# Design review: a nanobody against a transcriptional antiterminator

The target was a transcriptional antiterminator from Gammaproteobacteria.

Target sequence: MTNNYQPIDCSAHDILLEVATFQRTVEIVFRDEAGQIQAFHDRIRDVFTRAGEEFLLLGRGQLIRLDHLILVDGKPVTQGGKVSA

Starting nanobody, numbered sequentially along the chain: QVQLVESGGALVQPGGSLRLSCAASGFTYTLLGMSWYRQAPGKEREWVAAIYYNGGSTSYEDSVKGRFTISRDDARNTVYLQMNSLKPEDTAVYYCARRDFDENVVYSYWGQGTQVTVSS

All structures and binding effects described here were computed by a model rather than measured.

## CDR3 and the edges of the interface

Round 1 made V105A and Y109V, following which the target was predicted to be bound far worse than by the starting design. In CDR3, V105 had rested against target K82, while Y109 only grazed target S84 and A85. The variant could not be placed reliably. Trimming nonpolar surface may have loosened the loop, and neither change was kept.

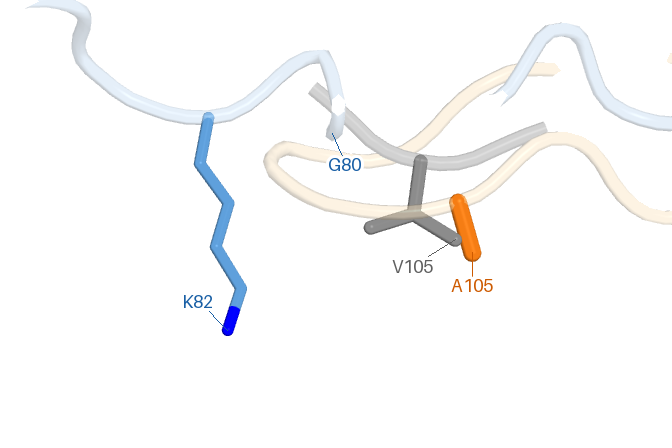
V105A beside target G80 and K82, with the old side chain gray, the new one orange and target residues blue. In every panel, a dashed line is a polar contact in that particular model; a bond that most other predictions lack is treated as absent in the text.

In round 2, S57D and S59G were flagged for a possible large affinity loss. These CDR2 serines had only brushed target A39 and H41 respectively, so their contacts did not explain why the model found no convincing complex. Added charge or a more flexible backbone may have been responsible.

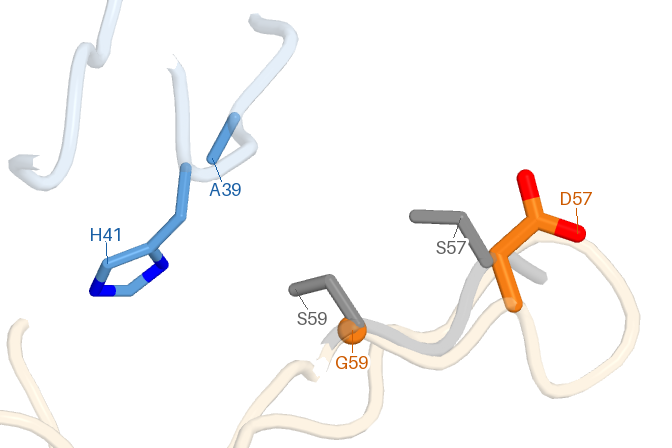
S57D and S59G, overlaid on the earlier pose, near target A39 and H41.

The model suggested that L31I and S108L, in round 3, left affinity higher than before. Position 31 in CDR1 had no stable target contact either way. In CDR3, a backbone hydrogen bond from S108 to target S84 gave way to glancing contacts between L108 and target V83, S84 and A85. The benefit may have been indirect, since binder A50 now packed against target H41 and binder Y107 against target S84. Both changes were carried forward.

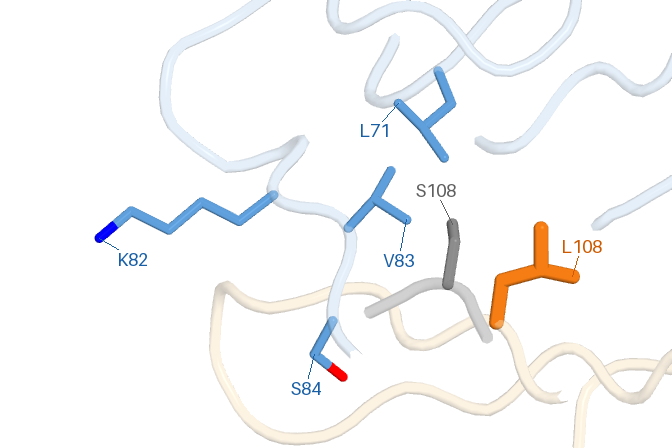
S108L with target L71, K82, V83 and S84.

Following E103F and Y107W in round 4, the target was predicted to be bound worse than by the best design so far. In CDR3, W107 kept the tyrosine's contact with target S84, while F103 lost the glutamate's faint contact with target R31. Removing a negative charge near that arginine may have cost something, and the added bulk found no new partner.

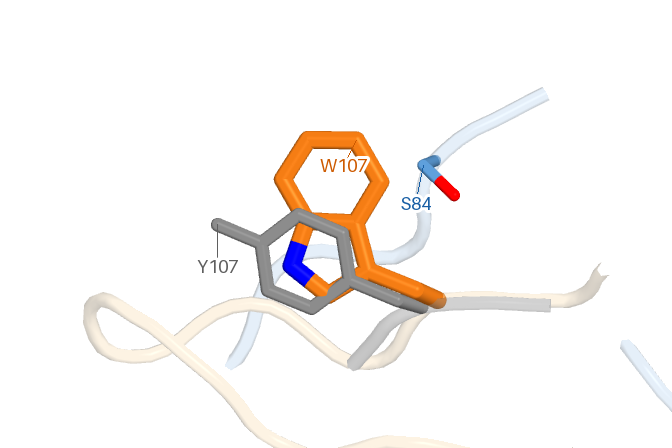
Y107W next to target S84.

## The target strands around I37, H41 and L71

Round 5, A50H with V106W, drew a flag for a possible large drop in affinity. A50 in CDR2 had sat against target H41, while V106 in CDR3 contacted target L71 and hydrogen-bonded backbone to backbone with target K82. No dependable pose emerged, perhaps because one or both larger side chains crowded a close fit.

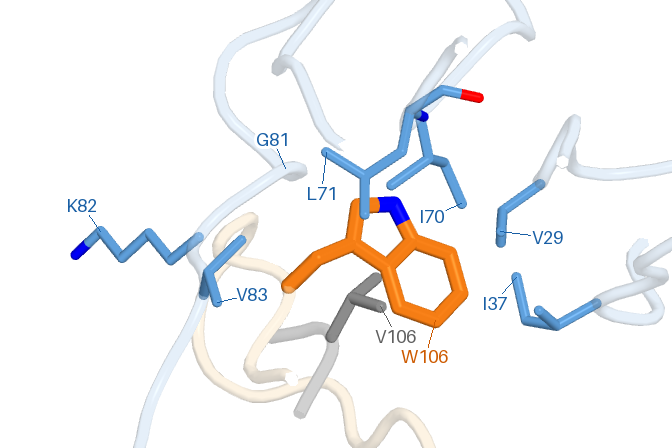
V106W, overlaid on the earlier pose, among target V29, I37, I70, L71 and K82.

For round 6, the model suggested that L32Y and N54R left affinity far lower. L32 in CDR1 had covered target I37 and A39, a nonpolar patch suited to leucine, and N54 in CDR2 had hydrogen-bonded to target Q38. The variant's placement was uncertain, but either replacement could have been too large.

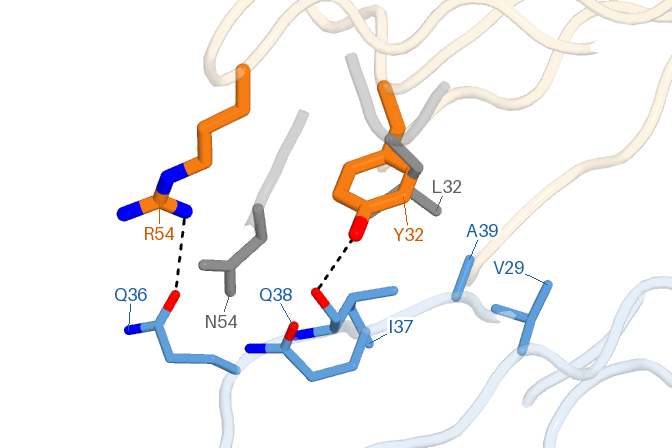
L32Y and N54R near target I37, Q38 and A39.

After A50V and Y52S in round 7, the target was expected to be bound far less well. Y52 in CDR2 had lain across target A39, F40 and H41 and hydrogen-bonded to target E27 and H41, with binder A50 against the same histidine. The model settled on no clear pose. Serine probably lacked the ring's reach, although crowding by valine could also have contributed.

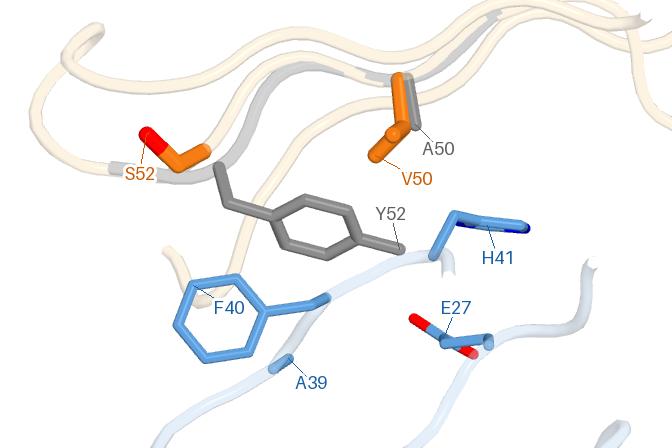
Y52S and A50V, overlaid on the earlier pose, with target E27, A39, F40 and H41.

Round 8 changed CDR3 with N104S and L108Y and was flagged for a possible affinity loss. Y108 packed against target L71, G74 and V83, engaging more firmly than leucine had. S104 stayed loosely near target R31 and G80 but no longer reached target K82. These contacts offered no clear reason for the decline.

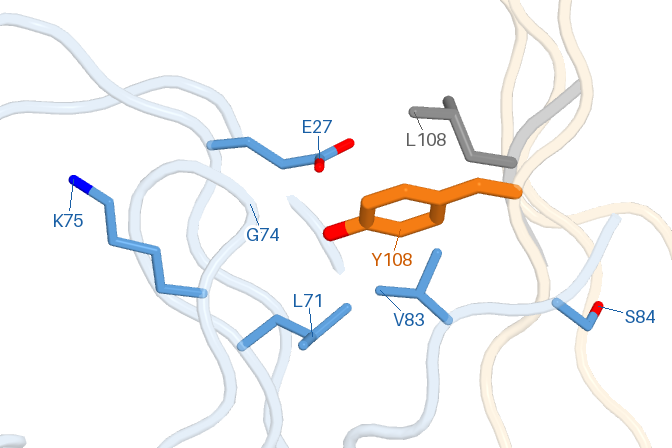
L108Y among target L71, G74, V83 and S84.

In round 9, the model suggested that Y53W and N54I left affinity about where it was. Neither aromatic residue at CDR2 position 53 engaged the target steadily. I54 exchanged a hydrogen bond to target Q38 for packing against target Q36 and Q38, while binder L32 lost target A39. The hydrogen bond therefore seemed replaceable, but the changes were not kept.

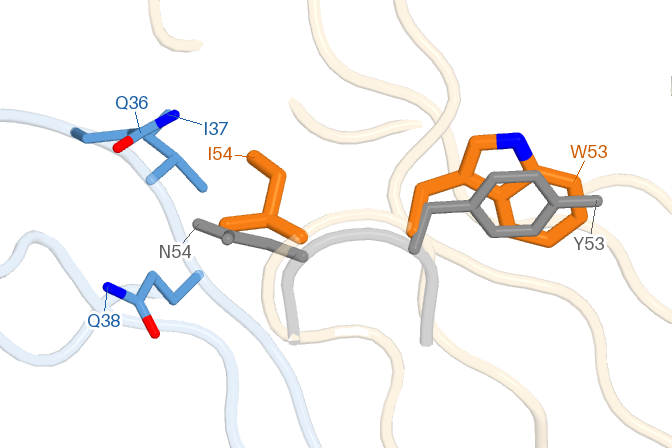
N54I and Y53W beside target Q36, I37 and Q38.

Following Y52Q and V106E in round 10, predicted binding was far weaker, with no trustworthy pose. Glutamine removed the ring that had covered target A39, F40 and H41, and glutamate put a charge where valine had met the nonpolar target L71. Either could have disrupted the interface.

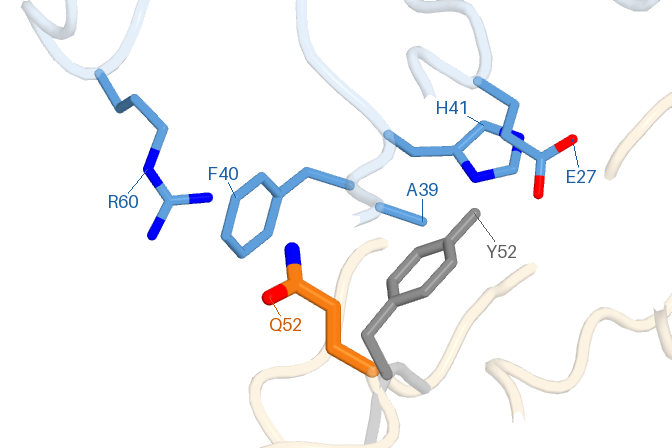
Y52Q, overlaid on the earlier pose, with target E27, A39, F40 and H41.

## Polar contacts at target E27

Round 11 paired G33N with R99T and was flagged for a possible affinity gain. R99 in CDR3 had formed a salt bridge with target E27, while G33 in CDR1 had no steady partner. Afterwards, both T99 and N33 hydrogen-bonded to that glutamate, and the pose shifted.

Binder V106 reached target V29, and binder Y52 gained a hydrogen bond to the backbone of target H41 while giving up its bond to target E27 and its packing against target A39. Binder Y107 left target S84, and framework E44 came near the like-charged target E18. Shorter polar side chains may have let the surfaces seat better despite those costs. Both changes were carried forward, their separate contributions unknown.

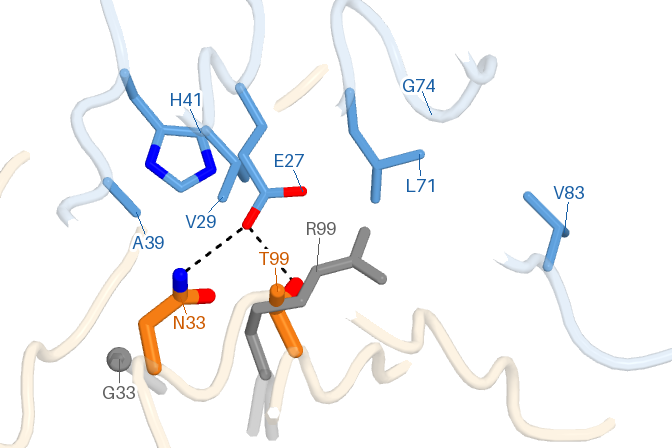
R99T and G33N with target E27, V29, A39 and H41.

## The nonpolar patch and the backbone pairing with CDR3

The model suggested that F101M and V106Y, in round 12, left affinity far below that of the best design so far. M101 kept the phenylalanine's contact with target I37. V106 had nestled among target V29, I37, I70 and L71, with backbone hydrogen bonds to target G80 and K82. Y106 lost target L71 and the G80 bond, and binder L108 lost target G74.

Binder Y52 regained target A39 and binder E44 moved away from target E18, evidently without compensating. Tyrosine may have pried CDR3 outward, though losing the ring at 101 could also have mattered.

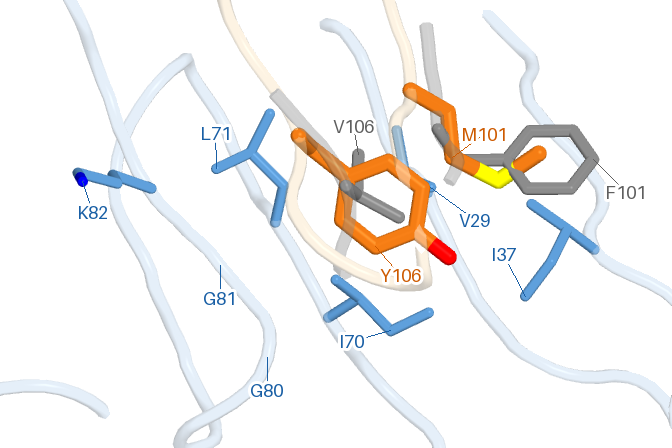
V106Y and F101M among target V29, I37, I70, L71, G80 and K82.

With L32D and V106M in round 13, the target was predicted to be bound far worse, and the binding geometry was unresolved. Aspartate brought charge to the position facing target I37 and A39, where burial would probably be costly. The longer methionine may also have fitted poorly among valine's nonpolar partners.

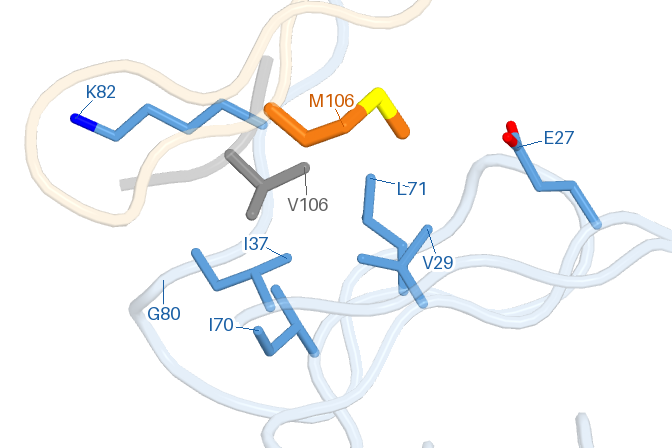
V106M with target V29, I37, I70 and L71.

Round 14 tried N104D and L108D, flagged for a possible steep affinity loss. In the best design so far, N104 hydrogen-bonded to target R31, and L108 lay against target G74 with its backbone bonded to target K82 and S84. The variant had no reliable pose. Aspartate might have suited the arginine, but at 108 it removed nonpolar surface that plausibly supported the backbone pairing.

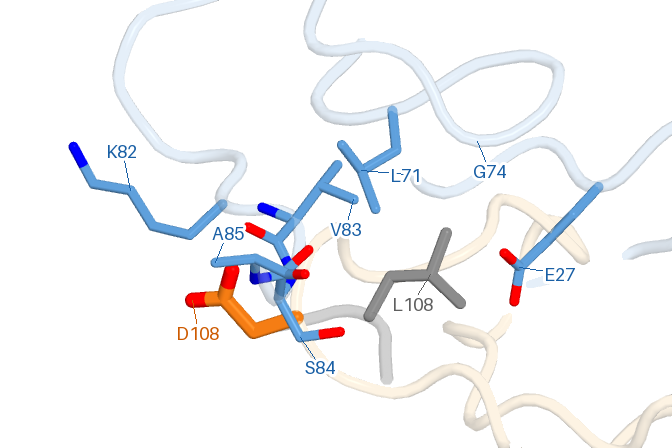
L108D, overlaid on the earlier pose, near target G74, K82 and S84.

In round 15, the model suggested that A50L and V106W left affinity much lower, and it could not position the nanobody with confidence. As in round 5, both the small residue against target H41 and the valine against target L71 had grown. Crowding was again plausible, though it could not be assigned to one site.

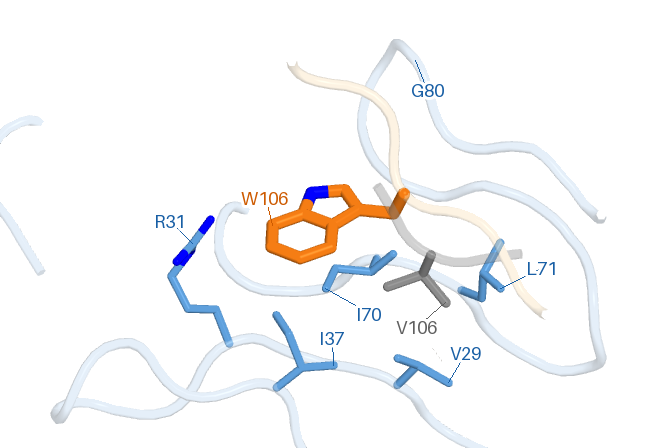
V106W among target V29, I37, I70 and L71.

Following L32V and Y52S in round 16, binding was expected to be far poorer, and no credible pose remained. Valine shortened the side chain that had reached target I37 and A39, while serine removed the ring against target F40 and H41. The result echoed the other Y52 replacements, although each had a companion change.

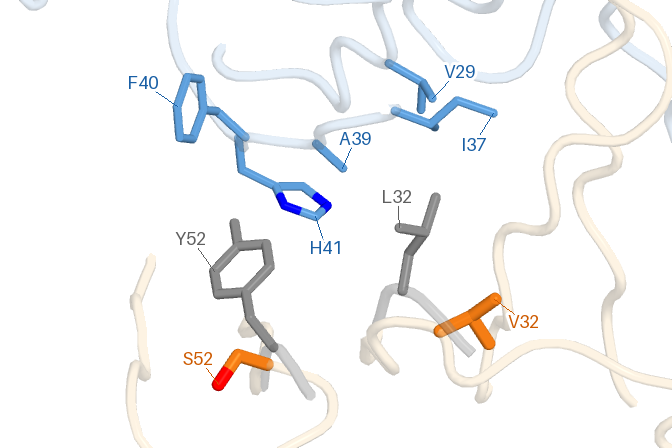
Y52S and L32V, overlaid on the earlier pose, with target I37, A39, F40 and H41.

Round 17 combined T99L and L108D, raising a flag for a possible large affinity loss. Leucine could not supply the threonine's side-chain hydrogen bond to target E27, and aspartate again replaced the leucine against target G74. With the new pose uncertain, either remained a possible cause.

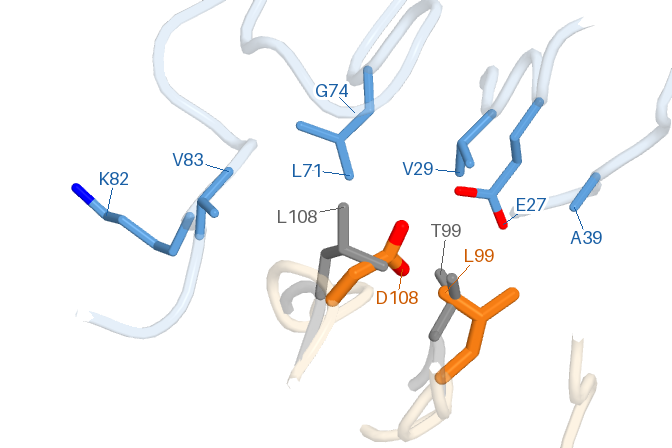
L108D and T99L, overlaid on the earlier pose, with target E27, L71, G74 and K82.

## The interface as a whole

The best design overall came from round 11 and carried L31I, G33N, R99T and S108L. It was predicted to bind far better than the start, with moderate confidence in the modelled interface.

Final sequence: QVQLVESGGALVQPGGSLRLSCAASGFTYTILNMSWYRQAPGKEREWVAAIYYNGGSTSYEDSVKGRFTISRDDARNTVYLQMNSLKPEDTAVYYCARTDFDENVVYLYWGQGTQVTVSS

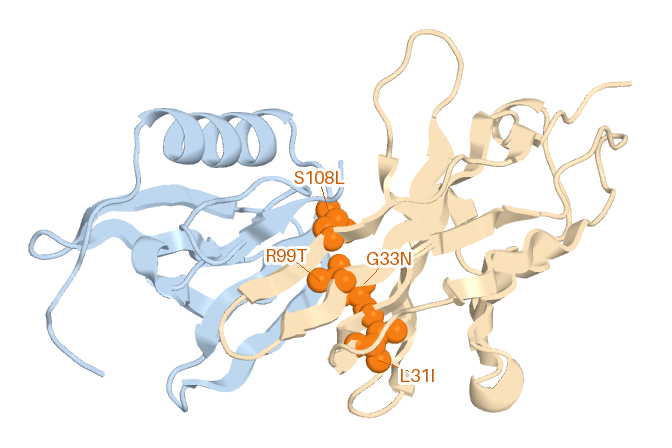
The whole final complex, with the target pale blue, the binder pale orange and side chains that differ from the start as orange spheres.

The predictions favored a close fit around target H41, supplied by binder Y52, a small A50, and hydrogen bonds from S35 and W47. At target E27, they preferred the neutral donors N33 and T99 together over glycine and a salt-bridging arginine.

They also favored nonpolar L32 and F101 against target I37, and a compact V106 among target V29, I37, I70 and L71. The backbones of V106 and L108 tied CDR3 to target G80, K82 and S84, with V105, Y107 and Y109 packing alongside and N104 bonding to target R31. Binder positions 53 and 54 appeared more tolerant.

Because every change came in a pair, preferences at single positions remained inferences. Within that limit, the predictions argued against added bulk at binder positions 50 and 106, loss of the ring at 52, and acidic side chains at 32, 106 or 108.